# Nanobody design against a DUF3775 domain-containing protein

The target is a DUF3775 domain-containing protein from Hyphomicrobiales.

Target sequence: MTIRDESPVELNISVSTVHEIILHARAYDVKVAPGVGAEGSNPIDDDEMRILESRRDDYTGPELRAVINGLNDSEAVDLIALAWIGRGDFDRASFEEARALAVDRHGDKNADYLMGMPLLGDYLEEGLAELGHPVSEEGE

Starting nanobody, numbered sequentially along the chain: QVQLVESGGGLVQPRGSLRLSCAASGFTDDIIFMSWYRQAPGKEREMVSTIVVELGITNYSDSVKGRFTISRDNAKNTVYLHMNSLKPEDTAVYYCNAETGYGNPWGQGTQVTVSS

All structures and binding effects here come from computation, not experiment.

## The three binding loops

Problem: If the binder's Ile57 were mutated to Leu, would you expect a stronger or weaker binder?

Solution: Neither; predicted binding is comparable. The mutation only moves a branch in a hydrophobic CDR2 side chain, and the nanobody has no reliable pose before or after. The starting sequence remains the working design.

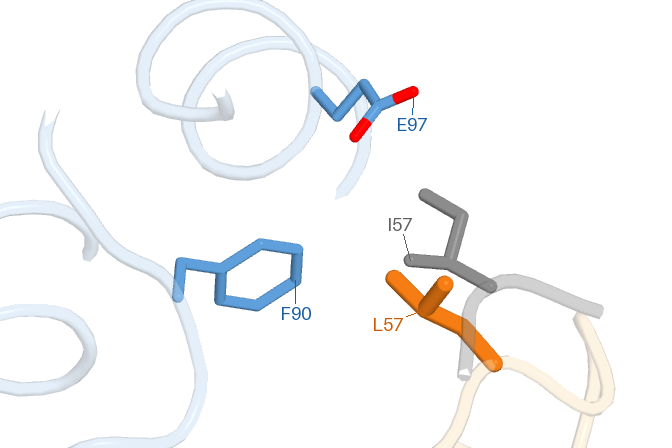
Ile57 to Leu near Phe90 and Glu97, with the old side chain gray, the new one orange and target residues blue. In every panel, a dashed line is a polar contact in that particular model; the text goes by what most predictions agree on, which may be fewer bonds.

Problem: Might you tell me whether Glu99 to Tyr, in CDR3, weakens predicted binding?

Solution: Yes, it is predicted to be weaker, and the mutation is dropped. An aromatic ring replaces a negative charge, but neither version docks convincingly, so contacts cannot explain the loss.

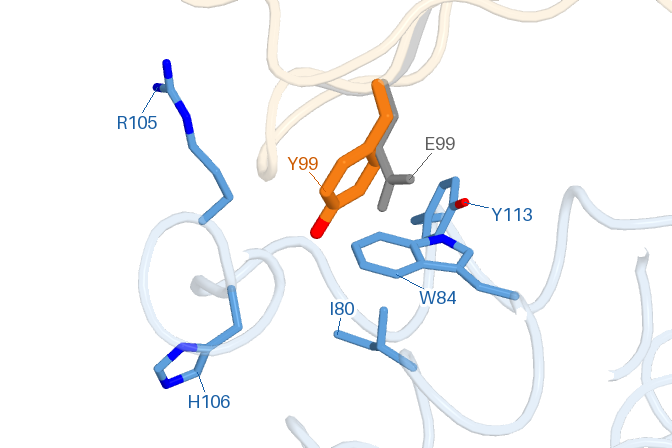
Glu99 to Tyr, with the old binder laid onto the new pose, near target Ile80, Trp84, Arg105, His106 and Tyr113.

Problem: Would Phe33 to Lys, in CDR1, be a gain or a loss for binding?

Solution: A predicted loss, so Phe33 stays. Giving up a ring for a flexible, charged chain may remove a useful hydrophobic surface, though there is no trustworthy pose to check this against.

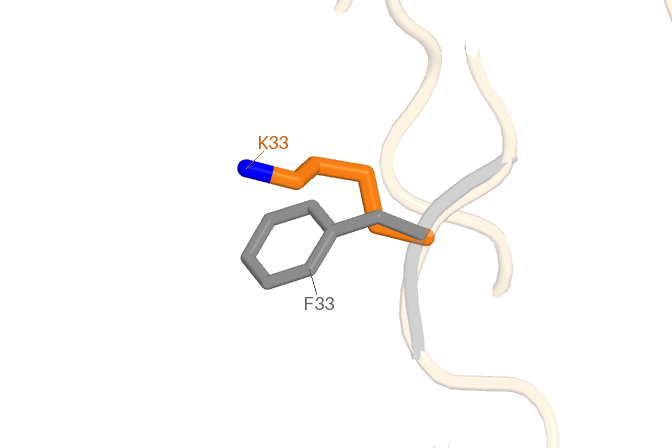
Phe33 to Lys, with the old binder laid onto the new pose and no target residue close enough to draw.

Problem: Is the Leu55 to Ile variant, in CDR2, an upgrade or a downgrade?

Solution: Neither; it is a sideways move in predicted binding. The two side chains share their size and hydrophobic character, and the pose remains uncertain. The working design is unchanged.

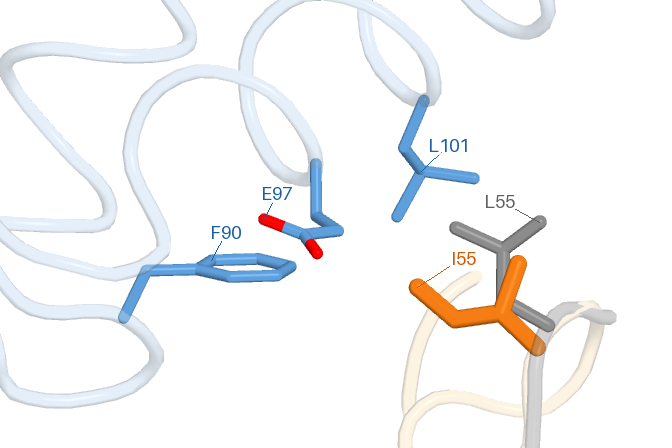
Leu55 to Ile near target Phe90, Glu97 and Leu101.

Problem: If Glu54 to Gln and Leu55 to Thr were made together in CDR2, would you call the result stronger or weaker?

Solution: Stronger, as predicted, and both mutations enter the working design. A credible pose now appears, in which Gln54 brushes the target's Asp104 and Thr55 makes no consistent contact. Removing a negative charge near that aspartate may ease repulsion, but neither mutation is tested alone here, so the credit cannot be divided.

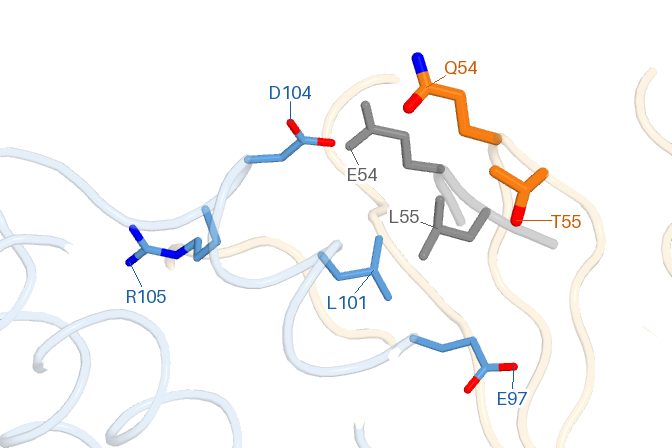
Glu54 to Gln and Leu55 to Thr near target Glu97, Leu101, Asp104 and Arg105.

## Positions 35 and 52

Problem: I was wondering whether Ser35 to Thr, in CDR1, makes a weaker binder.

Solution: Not weaker, just equivalent in the prediction, so Ser35 stays. Serine grazes the target's Asp89, while threonine has no lasting contact. The binder also loses Tyr37's hydrogen bond to Asp89 and Val52's packing against target Leu101, apparently at little cost.

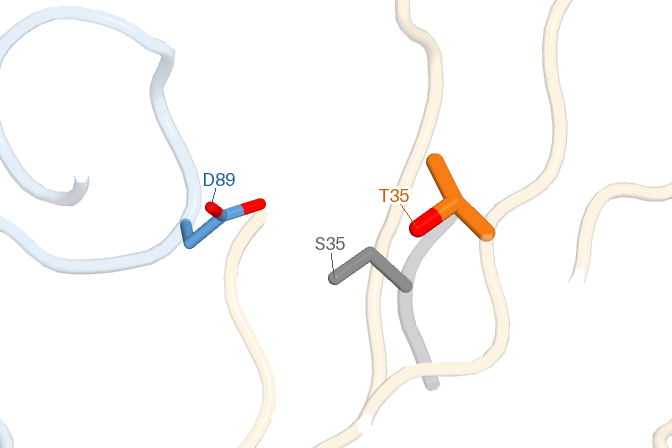
Ser35 to Thr beside target Asp89.

Problem: Would Ser35 to Asp be a gain or a loss?

Solution: Neither one, by the prediction, and it is not adopted. Aspartate puts a negative charge close to the target's Asp89, and the binder's Tyr37 loses its hydrogen bond to that residue. Both changes look unfavorable, so the contacts do not explain the even result.

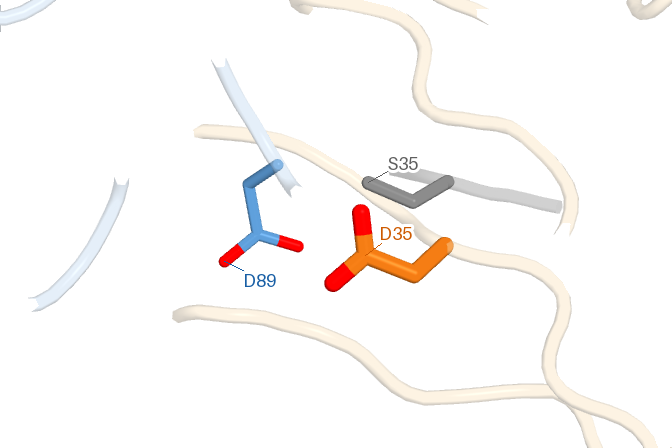
Ser35 to Asp beside target Asp89.

Problem: For binding to the target, is Val52 to Thr an upgrade or a downgrade?

Solution: A predicted downgrade, so Val52 stays. This CDR2 valine rests against the target's Leu101, and with threonine the pose becomes unreliable. Threonine has nearly the same shape but trades a methyl for a hydroxyl, which suggests that the spot needs a nonpolar surface.

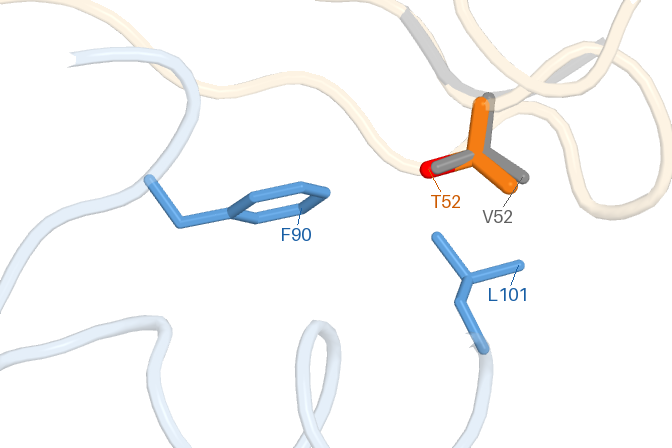
Val52 to Thr, with the variant laid onto the earlier design's pose, near target Phe90 and Leu101.

Problem: If Ser35 became Asn, would the binder be stronger or weaker?

Solution: Stronger in the prediction, and Asn35 joins the working design. The pose shifts, and position 35 lightly touches the target's Arg87 instead of Asp89. The binder's Tyr37 moves its hydrogen bond from Asp89 to Arg87 and packs against target Pro118. The binder's Met47 moves from Gly88 to Arg87, and its Phe33 leaves target Phe90. Since asparagine itself makes so little contact, the benefit probably comes from this rearrangement.

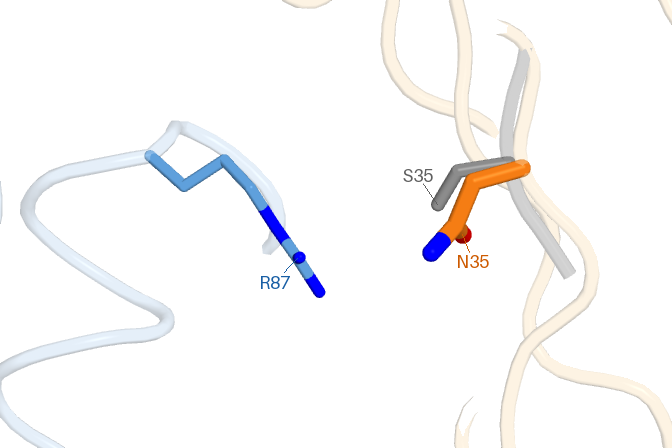
Ser35 to Asn, with the old binder laid onto the new pose, beside target Arg87.

## Amides and aromatic rings

Problem: Could you tell me whether changing the binder's Asn104 to Ser weakens binding?

Solution: Yes, predicted binding is weaker, and Asn104 is kept. This CDR3 residue lies against the target's Tyr113 and hydrogen bonds to its backbone. Serine only skims that tyrosine, probably because it is too short to do both jobs.

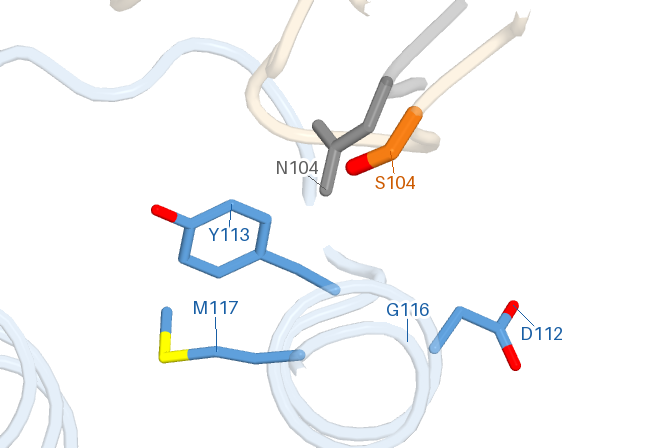
Asn104 to Ser near target Asp112, Tyr113, Gly116 and Met117.

Problem: Would Asn59 to Leu, in CDR2, be a gain or a loss?

Solution: A large predicted loss, so Asn59 stays. It hydrogen bonds to the backbone of the target's Arg87 and to Asp89, while packing against Gly88 and Asp89. With leucine, no dependable pose remains. Leucine is similar in size but its side chain cannot hydrogen bond, so this polar stretch of the target seems to need a polar partner.

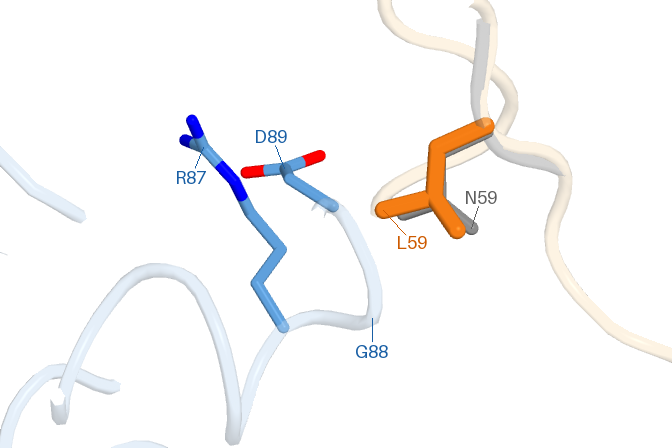
Asn59 to Leu, with the variant laid onto the earlier design's pose, near target Arg87, Gly88 and Asp89.

Problem: Is a design with both Phe33 to Leu and Tyr102 to Lys an upgrade or a downgrade?

Solution: A steep downgrade in predicted binding, and both are discarded. Beforehand, Phe33 packs against the target's Trp84 and Asp89, while Tyr102 in CDR3 just reaches target Lys109. Afterward, the pose is uncertain. Leucine may cover the tryptophan less well, and the new lysine may repel Lys109, but either mutation or both could be responsible.

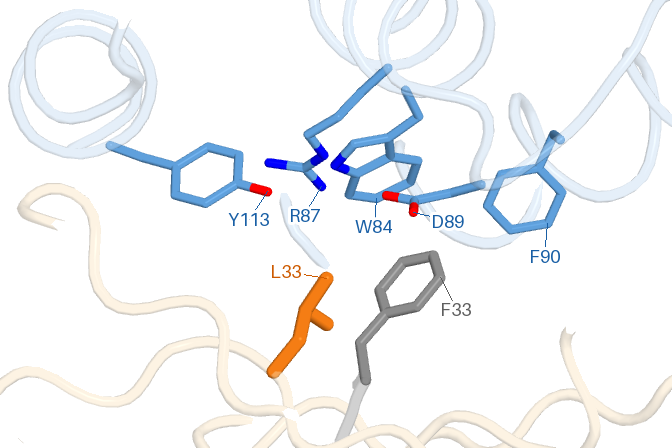
Phe33 to Leu near target Trp84, Arg87, Asp89, Phe90 and Tyr113.

## CDR3 positions 101 and 102

Problem: If the binder's Gly101 were mutated to Phe, would you expect stronger or weaker binding?

Solution: Much stronger predicted binding, and Phe101 enters the working design. Glycine makes only glancing contact with the target's Arg105, His106 and Lys109. Phenylalanine packs against all three, plus Ile80, Asn110 and Tyr113, so its ring appears to fill a pocket that glycine leaves empty.

The pose shifts too. The binder's Asp29 backbone gains a hydrogen bond to Arg105, Ile32 settles against Trp84, and Val52 meets Phe90. Its Tyr37 and Met47 let go of Arg87, and Tyr37 also leaves Pro118.

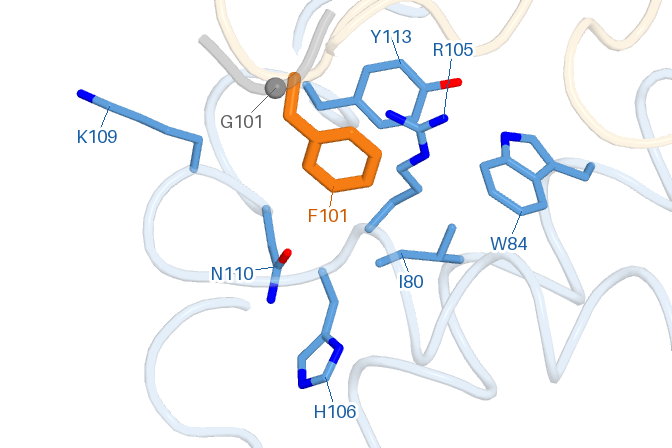
Gly101 to Phe among target Ile80, Trp84, Arg105, His106, Lys109, Asn110 and Tyr113.

Problem: I wonder whether Phe101 to Val together with Tyr102 to Pro makes a weaker binder.

Solution: Yes, far weaker in the prediction, so neither is kept. Valine still meets the target's Arg105, His106 and Tyr113 but loses Ile80, Lys109 and Asn110. Proline packs against Lys109, as tyrosine does. The binder's Gln54 leaves target Leu101, and new contacts from binder Thr50 and Asn59 around Arg87 and Asp89 do not compensate. An underfilled pocket would fit the result with glycine, but proline may also distort the loop.

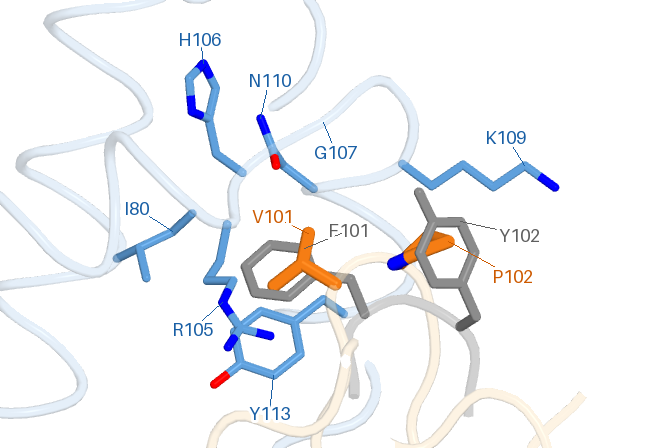
Phe101 to Val and Tyr102 to Pro near target Ile80, Arg105, His106, Lys109, Asn110 and Tyr113.

## CDR1 and CDR2 around the target's Arg105 and Phe90

Problem: Would Asp30 to Phe, in CDR1, be a gain or a loss?

Solution: Neither one; predicted binding is about the same, and Asp30 stays. Its backbone hydrogen bonds to the target's Arg105, whereas Phe30 makes only faint contact there. Because the original bond comes from the main chain, the side chain may matter little.

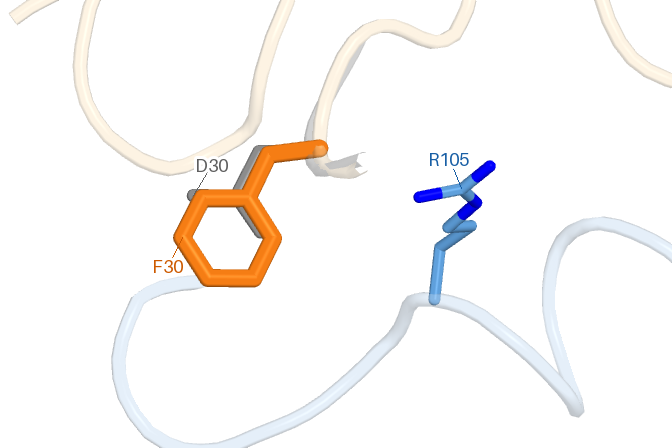
Asp30 to Phe beside target Arg105.

Problem: Is Thr55 to Leu an upgrade or a downgrade for binding?

Solution: A predicted upgrade, and the working design takes back its original Leu55. Threonine has no consistent partner, while leucine packs against the target's Phe90, probably thanks to its longer nonpolar chain. This hints that Gln54 drove the earlier paired gain, although the rest of the binder has changed since.

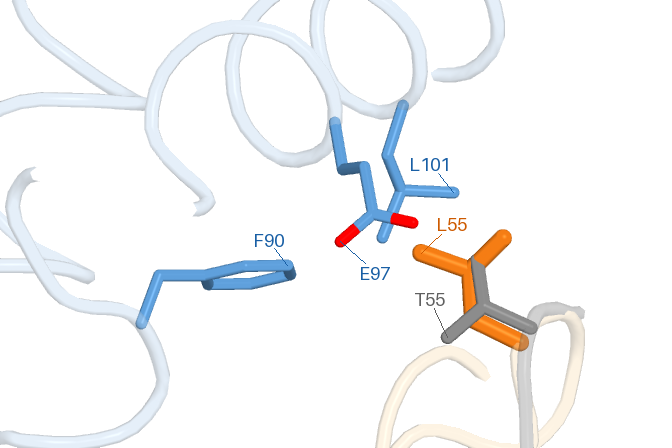
Thr55 to Leu near target Phe90, Glu97 and Leu101.

Problem: If Asn35 to Ser and Gln54 to Lys were made together, would you call the result stronger or weaker?

Solution: Neither; the prediction is comparable, and the working design stands. Position 35 has no stable contact with either residue. Lys54 keeps glutamine's packing against target Leu101 but exchanges a hydrogen bond to Arg105 for a salt bridge with target Asp104. The binder's Glu99 also gains packing against Tyr113. The polar exchange may be roughly even, though the two mutations could mask each other.

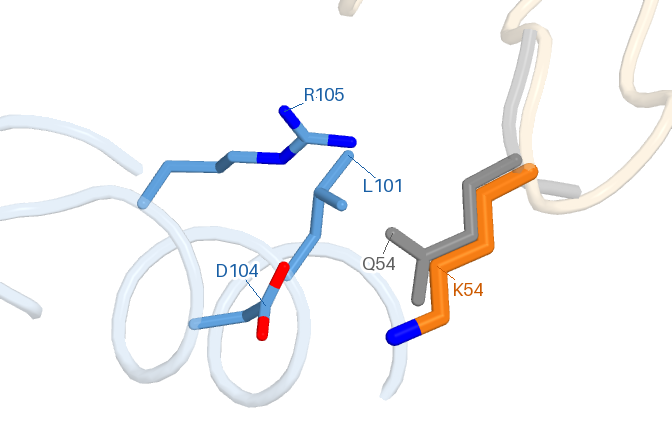
Gln54 to Lys near target Leu101, Asp104 and Arg105.

## The whole interface

The best design carries Ser35 to Asn, Glu54 to Gln and Gly101 to Phe. It has a confidently modelled interface and is predicted to bind far better than the starting nanobody.

Final sequence: QVQLVESGGGLVQPRGSLRLSCAASGFTDDIIFMNWYRQAPGKEREMVSTIVVQLGITNYSDSVKGRFTISRDNAKNTVYLHMNSLKPEDTAVYYCNAETFYGNPWGQGTQVTVSS

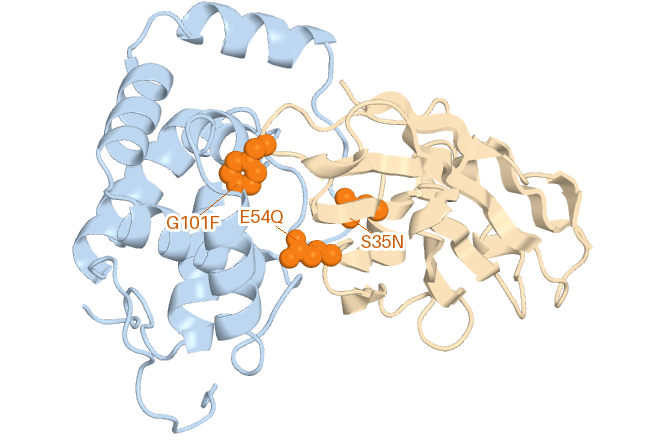
The final complex, with the target pale blue, the binder pale orange and side chains that differ from the start as orange spheres.

The predictions most clearly favor a large aromatic side chain at binder position 101, set among the target's Ile80, Arg105, His106, Lys109, Asn110 and Tyr113. Next to it, binder Tyr102 rests against Lys109, and binder Glu99 forms a salt bridge with Arg87 and a hydrogen bond to Tyr113.

They also favor a hydrophobic cover for the target's Trp84 and Phe90. The binder's Ile32 and Phe33 lie against the tryptophan, while Phe33, Val52, Leu55 and Ile57 gather around Phe90.

Polar partners complete the modelled fit. The backbone of binder residues 29 to 31 and Gln54 hydrogen bond to the target's Arg105, and Asn59 to the backbone of Asp89. Asparagine is also preferred to serine at binder position 104, and helps at 35, though both findings come from earlier poses. Positions 30 and 35 otherwise appear fairly tolerant.

The predictions argue against shrinking Phe101, putting a hydrophobic residue at 59, using threonine at 52 or 55, or replacing Phe33 with lysine or Glu99 with tyrosine. Less certainly, they disfavor a negative charge at 54, near the target's Asp104.